# Designing a minibinder against an FCP1 homology domain

An aspartate in a loop near the start of the target chain sits amid the binding site, with further acidic residues and several aromatic side chains around it. The target is an FCP1 homology domain-containing protein from Eubacteriales, possibly a single domain of a larger protein, and the binder is an 83-residue minibinder. All structures and binding effects here are computed and await experimental confirmation.

Target sequence: MKVIFLDVDGVLNCQKTEAKCRGFIGVDSKKVKLLKKIVDATDAKIVLSSSWKIGWWKYHKEEQDPEGHYLDQKLKREGLRILDKTTDPNCSMRGEGILNWLDEHIVESFVILDDECFDYELCNLMDRLVKTSFYDDDGGLQEHHVEQAINILRGGHKSKWI

Starting design: SLTQLHRAADLAMKGLRHRASEQKLSDVTDTVIAVMLRDGVIIVTSIIRDGDGKVLFEETKSTGESDDEPVRTVVRIRRIPPN

This is the structural model for those sequences.
Amino acid sequence: MKVIFLDVDGVLNCQKTEAKCRGFIGVDSKKVKLLKKIVDATDAKIVLSSSWKIGWWKYHKEEQDPEGHYLDQKLKREGLRILDKTTDPNCSMRGEGILNWLDEHIVESFVILDDECFDYELCNLMDRLVKTSFYDDDGGLQEHHVEQAINILRGGHKSKWI
Amino acid sequence: SLTQLHRAADLAMKGLRHRASEQKLSDVTDTVIAVMLRDGVIIVTSIIRDGDGKVLFEETKSTGESDDEPVRTVVRIRRIPPN
């Protein structure tokens, strides 16, 4: 399968986003439509790699926190769903979480959508990263990020194509 | 919720990194983000210090107001390289 490792804050929203979720910035529907373009072009599966994952559950939806339900509903409006989530200590070792998830699944190719670098360099994941910006005027996911993500997902083994 | 606390810390760190970049605070050696839950209100204090321990920036934000004693949860993140 092809996989999108999805951050939320700085990808599906930015500083200009007006939507709210429980006192903090919410999910921007325009950015979800851009994510849909990536999924439609590649049939990629979405794996959550965000602090939004803490209360998100794959199987026991009745145990989800309000942020998890909100995120699911925002994606569902575009026909999207989250397949799974990564696991890392305090959501602070995202590269390690991604590597652990990749070790447990058969993955043809993958891309990381995130506005920050975390431990991606140390994990040798920088060539998989499509880096957005939270503070740009049209921040979060943009059309050129969609094109970059599709290219990465279709290119397969990026280490062969550098 | 625990998700709110972690999102609050992550969003605050984005703000600190942005402020340090815009103000070109290249000698920053420490950042502290303290997240507190006070009667359903999340309070975030963000601090940037230089190599001498001088406070370069301090900001406190909340999701509302609270009359009760806080339930403290502190998240400390050190992400800005030292000079």

The starting design lays its first helix across the site. Near the helix's beginning, binder T3 meets target G55, D65 and E67, and binder Q4 meets target R22. Further along, binder R7, L11 and K14 surround the loop aspartate, target D9, and binder H18 rests against target Y135. Each round alters the best design so far.

## Round 1: Q to D at position 4

With Q to D at position 4, predicted binding comes out weaker than for the starting design. Binder Q4, in the first helix, lies against target R22 and hydrogen bonds to both its side chain and its backbone. The variant has no reliable modelled placement. Although aspartate might seem a natural partner for arginine, it is shorter than glutamine and lacks its amide donor, which may explain the loss. Q4 stays.

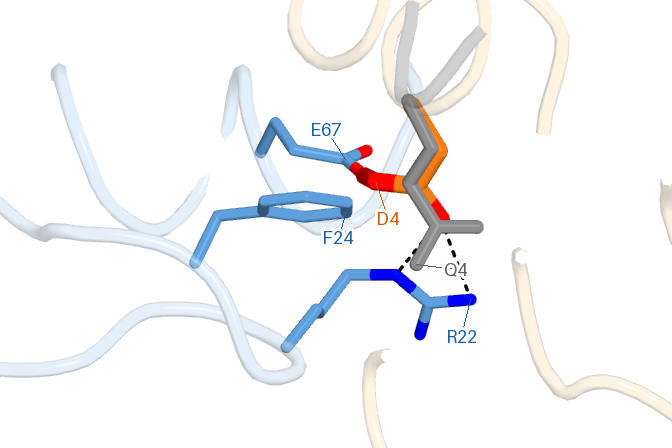
Q to D at position 4 near target R22, F24 and E67, with the old side chain in gray, the new one in orange and target residues in blue. Only one of the repeated predictions is pictured each time, with dashes for its possible hydrogen bonds; only those that persist from model to model count as bonds in the text.

## Round 2: E to D at position 65

The sequence containing E to D at position 65 is predicted to bind about as tightly as the starting design. Neither side chain makes a lasting target contact from this binder loop, so shortening it while keeping the charge plausibly matters little. The change is not kept.

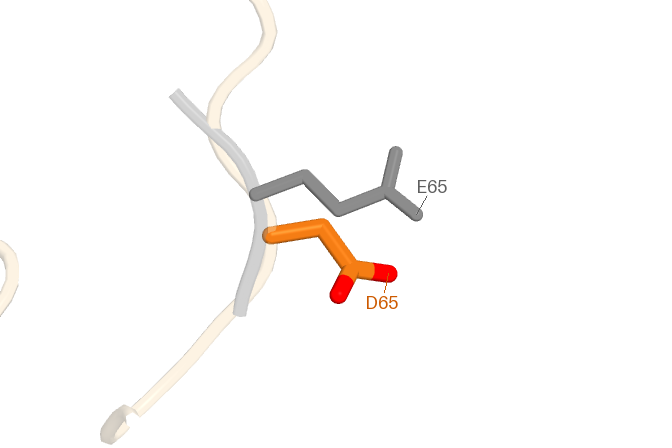
E to D at position 65, with the old binder laid onto the new pose and no target residue close enough to draw.

## Round 3: L to N at position 37

If we introduce L to N at position 37, we see much tighter predicted binding. This position in the binder's first strand has no stable target contact before or after. Elsewhere, binder Q4 shifts its packing from target R22 to F24, binder L11 leaves F24, and binder R76 gains a hydrogen bond to the backbone of target N90. An indirect effect on the binder's fold or seating is possible, but the contacts do not establish the cause. N37 is carried forward.

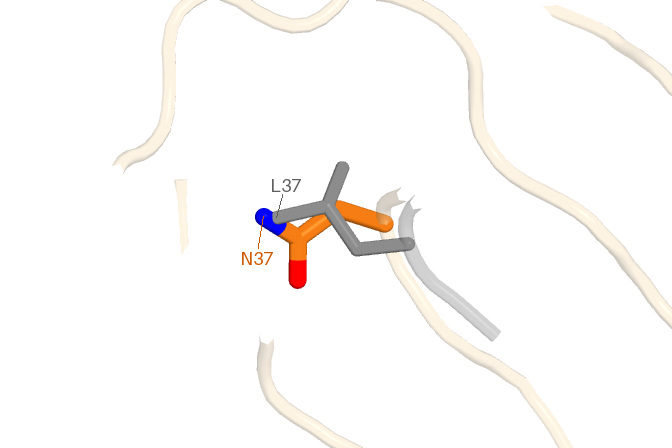
L to N at position 37, with no target residue close enough to draw.

## Round 4: Q to D at position 4, K to S at position 14 and E to Y at position 65

With these three changes, computed binding is far weaker than for the best design so far, and no dependable pose emerges. Beforehand, binder Q4 contacts target R22 and F24, and binder E65 shares a backbone hydrogen bond with R22. Binder K14, in the first helix, packs against target D9 and F134, hydrogen bonds to the D9 backbone and forms salt bridges with D115 and E116.

Serine has neither lysine's reach nor its charge, making it a plausible contributor. However, D4 was already unfavorable alone, and the loss cannot be divided among the three. None is kept.

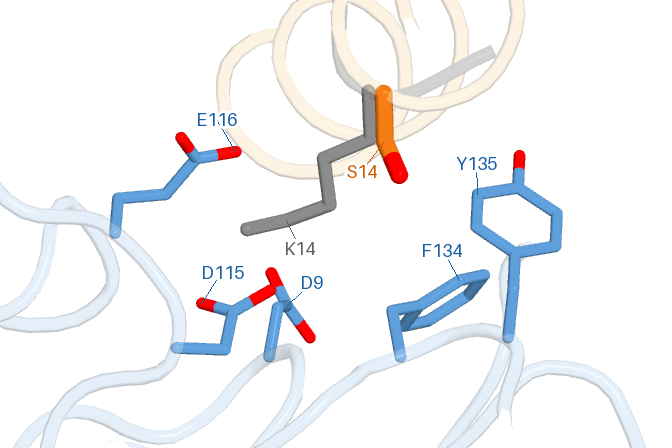
K to S at position 14, with the variant laid onto the earlier design's pose beside target D9, D115, E116, F134 and Y135.

## Round 5: R to W at position 17

The sequence containing R to W at position 17 is expected to bind with roughly unchanged strength. Binder R17, late in the first helix, forms a salt bridge with target E116, whereas tryptophan finds no lasting partner. Binder R78 now pairs with E116, and binder L11 regains target F24, which may offset the loss. R17 is retained.

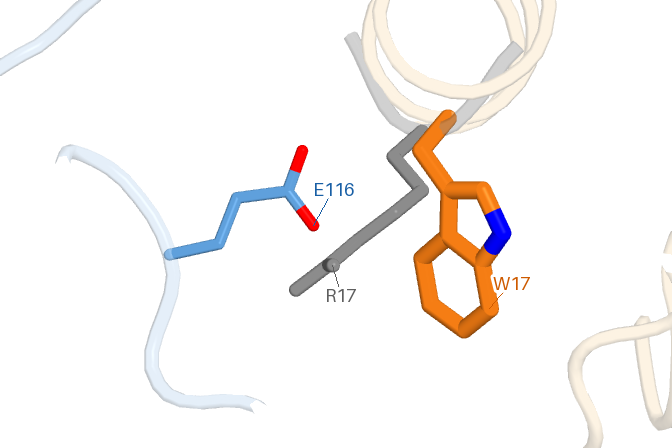
R to W at position 17 beside target E116.

## Round 6: V to T at position 41

Introducing V to T at position 41 gives tighter predicted binding. Threonine keeps valine's branched shape, which suits the binder's second strand, and adds a hydroxyl, but neither residue steadily touches the target. Binder L2 even loses its packing against target I54, and binder D10 loses its bonds to target S51 and R94. The contacts leave this gain unexplained. T41 joins N37 in the best design so far.

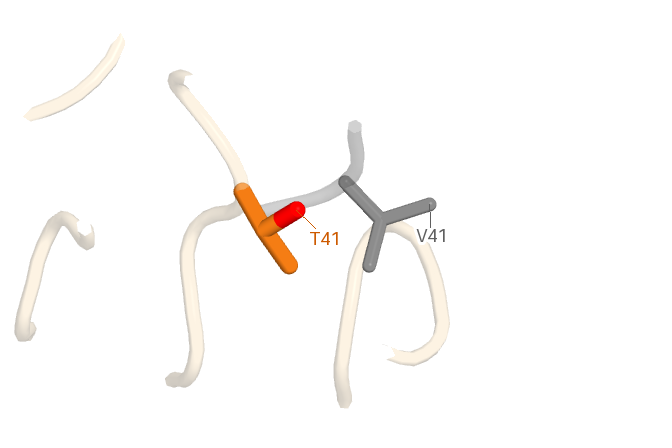
V to T at position 41, with no target residue close enough to draw.

## Round 7: D to E at position 10

With D to E at position 10, modelled binding is about equal to that of the best design so far. Binder D10, in the first helix, only grazes target S51 and R94 at this stage. The longer glutamate reaches them, making a hydrogen bond and a salt bridge respectively, but also brings its negative charge near target D9. Attraction and repulsion may roughly cancel. D10 stays.

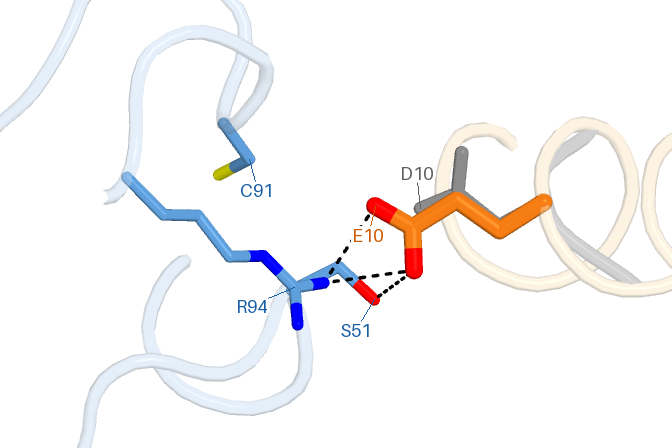
D to E at position 10 near target S51, C91 and R94.

## Round 8: K to L at position 14

The sequence containing K to L at position 14 is predicted to bind far more loosely, and it has no reliable placement on the target. Lysine lays its hydrocarbon stem against target D9 and F134 and offers its charged tip to D115 and E116. Leucine keeps the hydrocarbon character but cannot form salt bridges, suggesting that nonpolar packing alone is a poor match for this acidic cluster. K14 stays.

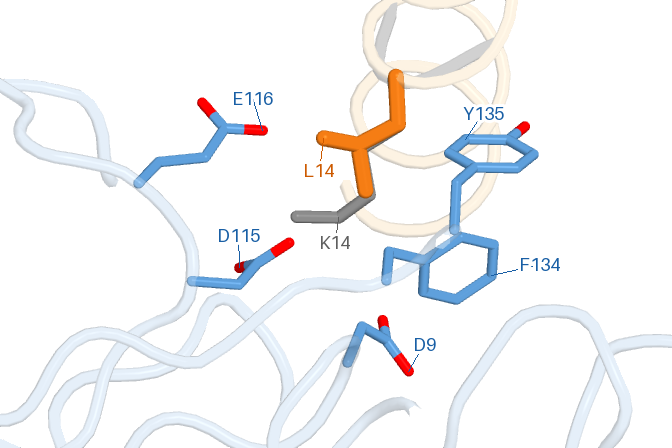
K to L at position 14, with the variant laid onto the earlier design's pose beside target D9, D115, E116, F134 and Y135.

## Round 9: R to W at position 7

If we introduce R to W at position 7, predicted binding becomes much looser. Binder R7, in the first helix, forms a salt bridge with target D9, hydrogen bonds to the I25 backbone and lies against W52. Tryptophan packs broadly against target C21, F24, S51, W52 and E67 but makes neither polar interaction. Other contacts shift too, with binder L11 leaving target I25 and binder T63 leaving F24. The added packing apparently cannot replace arginine's specific bonds, and the change is dropped.

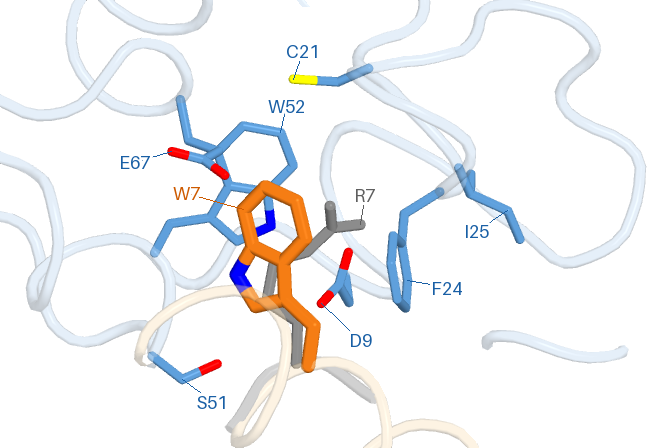
R to W at position 7 among target D9, C21, F24, I25, S51, W52 and E67.

## Round 10: K to Y at position 14

With K to Y at position 14, predicted binding comes out weaker than for the best design so far. Tyrosine packs against target D9, D115, F134 and Y135, and hydrogen bonds to D115 and the D9 backbone, while its own backbone bonds to Y135. Lysine's salt bridges to D115 and E116 are gone. Tyrosine's reach and hydroxyl may explain why it costs less than leucine, but both results point to a preference for positive charge. K14 stays.

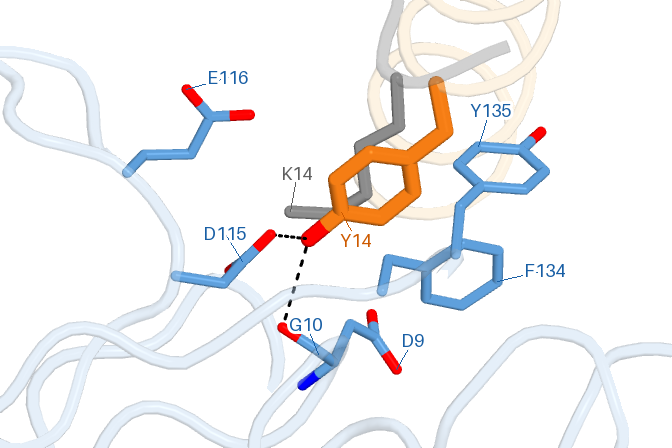
K to Y at position 14 among target D9, D115, E116, F134 and Y135.

## Round 11: L to F at position 11, A to G at position 12 and H to F at position 18

The sequence containing these three changes, all in the first helix, is predicted to bind more tightly. Binder F11 keeps leucine's contacts with target D9, I25 and F134 and also reaches F24. Binder F18 rests on target Y135 as histidine did, and position 12 has no lasting contact as alanine or glycine. Binder D10 recovers its bonds to target S51 and R94, and binder K14 regains the D9 backbone, although binder T3 leaves target W52.

Phenylalanine plausibly suits these aromatic surroundings, but no change is tested alone, so the gain belongs to the set. All three are carried forward.

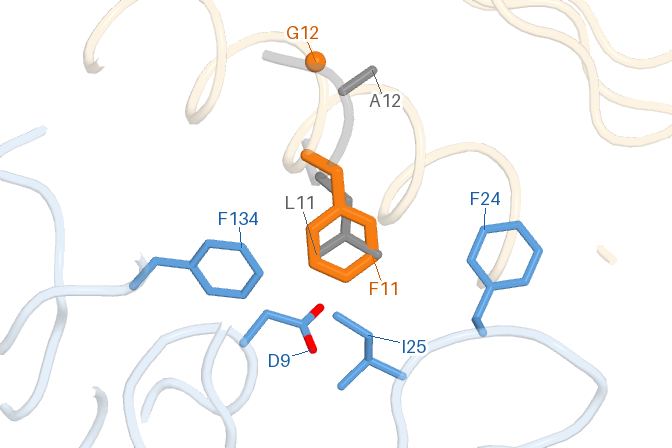
L to F at position 11 and A to G at position 12 near target D9, F24, I25 and F134.

## Round 12: D to N at position 27

Introducing D to N at position 27 leaves predicted binding steady. The change removes a negative charge from the binder's first strand, where neither residue holds a target contact, so a neutral result is unsurprising. It is not kept.

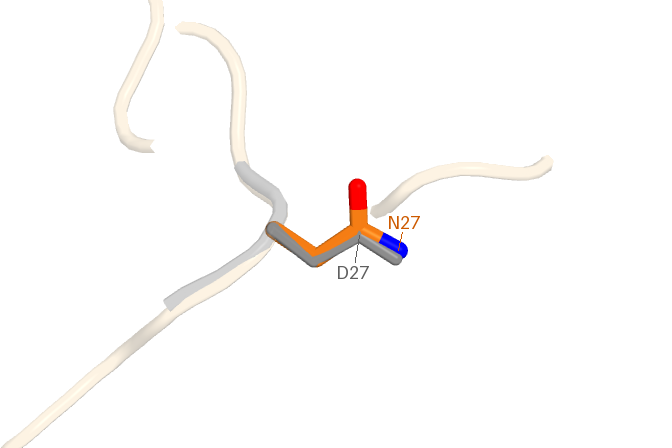
D to N at position 27, with no target residue close enough to draw.

## Round 13: G to W at position 15

With G to W at position 15, computed binding is about level with the best design so far. Binder G15, in the first helix, hydrogen bonds through its backbone to target Y135. Tryptophan trades that bond for packing against the same residue, apparently an even exchange. G15 stays.

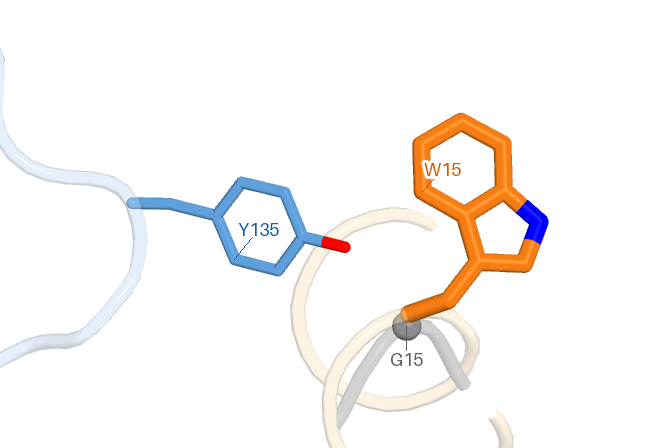
G to W at position 15 beside target Y135.

## Round 14: G to Q at position 15

The sequence containing G to Q at position 15 is expected to bind with much the same tightness. The backbone hydrogen bond to target Y135 persists, and the glutamine side chain adds no contact. Together with the tryptophan result, this suggests room for varied side chains here but little reward for them. G15 is again retained.

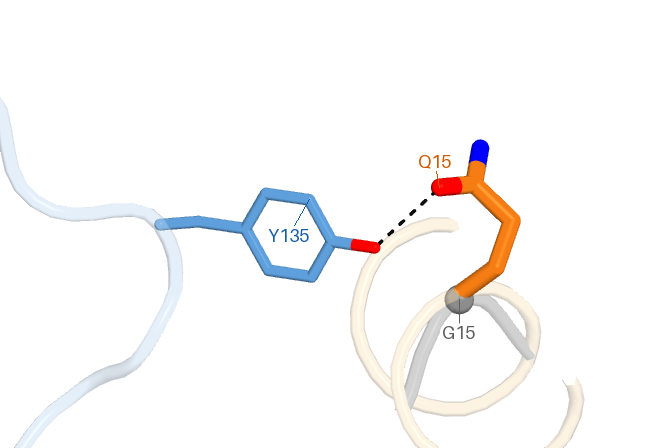
G to Q at position 15 beside target Y135.

## Round 15: L to P at position 2, R to H at position 7 and D to A at position 10

If we introduce these three changes, we see far looser predicted binding. Binder L2 packs against target I54, which proline only brushes. Binder H7 lies against target F24 and W52 but lacks arginine's bonds to D9 and the I25 backbone. Binder A10 cannot keep aspartate's bonds to target S51 and R94.

The loss at position 7 is a likely contributor given round 9, especially as the contacts at positions 2 and 10 lapsed in round 6 without evident harm. Still, none of these changes is isolated, and all are dropped.

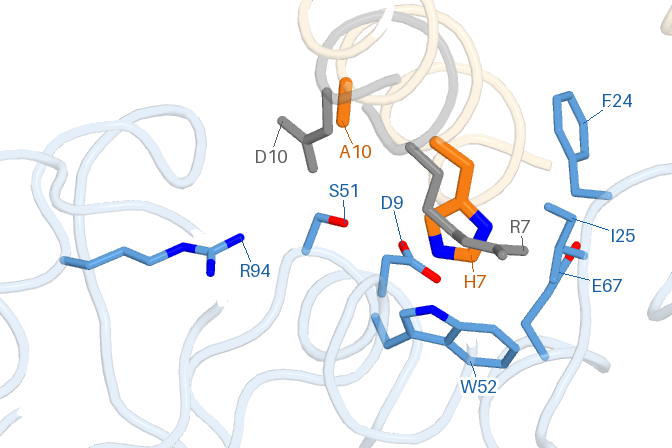
R to H at position 7 and D to A at position 10 near target D9, F24, I25, S51, W52 and R94.

## Round 16: T to R at position 3

With T to R at position 3, predicted binding comes out far weaker than for the best design so far. Binder T3 hydrogen bonds to target D65 and the G55 backbone and packs against E67. Arginine forms salt bridges with D65 and E67, bonds to the backbones of W52 and I54, and packs more widely, while binder Q4 also gains contact with E67. These attractive contacts do not explain the loss. One possibility is that compact threonine seats the start of the helix better than a long, flexible side chain. T3 stays.

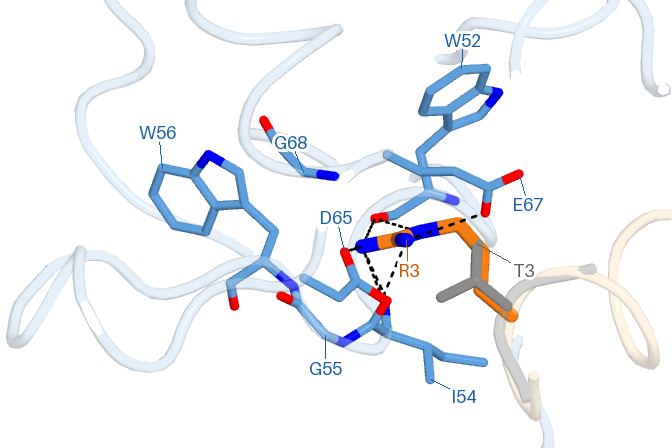
T to R at position 3 among target W52, I54, G55, D65 and E67.

## Round 17: R to K at position 7

The sequence containing R to K at position 7 is predicted to bind much more loosely. Lysine preserves the salt bridge to target D9 and packs against F24 and W52, but the hydrogen bond to the I25 backbone disappears, and binder T63 leaves F24. Charge alone thus seems insufficient. Arginine's flat guanidinium group can engage D9 and the I25 backbone together, which tryptophan, histidine and lysine all fail to do in these models. R7 stays.

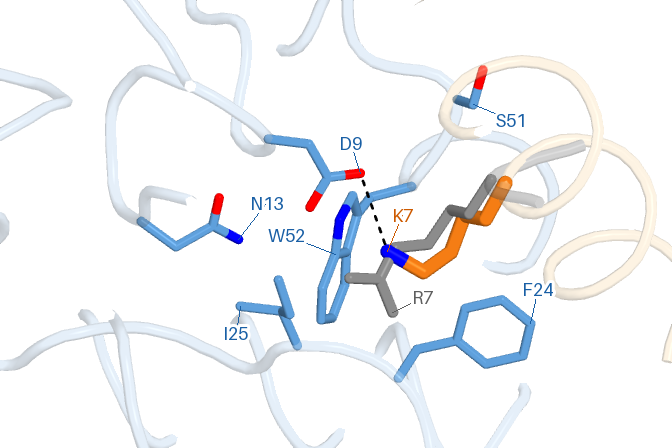
R to K at position 7 near target D9, F24, I25 and W52.

## The final design

The best design overall comes from round 11. It carries L to F at position 11, A to G at position 12, H to F at position 18, L to N at position 37 and V to T at position 41. It is predicted to bind far more strongly than the starting design, with a confidently modelled interface.

Final sequence: SLTQLHRAADFGMKGLRFRASEQKLSDVTDTVIAVMNRDGTIIVTSIIRDGDGKVLFEETKSTGESDDEPVRTVVRIRRIPPN

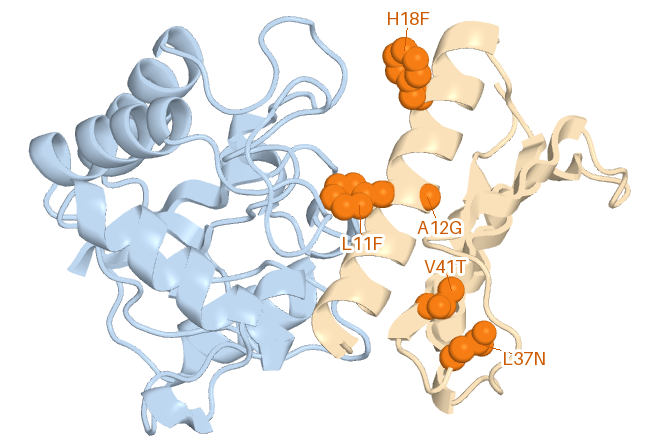
The whole final complex, with the target in pale blue, the binder in pale orange and the side chains that differ from the start as orange spheres.

## What this target wants from a binder

The predictions favor a helix anchored by two basic side chains: arginine at binder position 7, bridging target D9 and the I25 backbone, and lysine at position 14, reaching target D115 and E116. Near the start of the helix, they favor threonine at position 3 against target G55, D65 and E67, and glutamine at position 4 against R22 and F24.

Phenylalanines at binder positions 11 and 18 cover target F24, I25, F134 and Y135, though they are supported only as a set with G12. Either acidic residue serves at position 10, facing target S51 and R94, and positions 15 and 17 tolerate the replacements tried. Away from the interface, the predictions favor N37 and T41 in the binder's strands, for reasons the contacts do not reveal.

The changes to avoid, on these predictions, are replacing R7 even with lysine, removing the charge at position 14, and placing aspartate at position 4 or arginine at position 3. A side chain that touches more of this target does not necessarily improve predicted binding.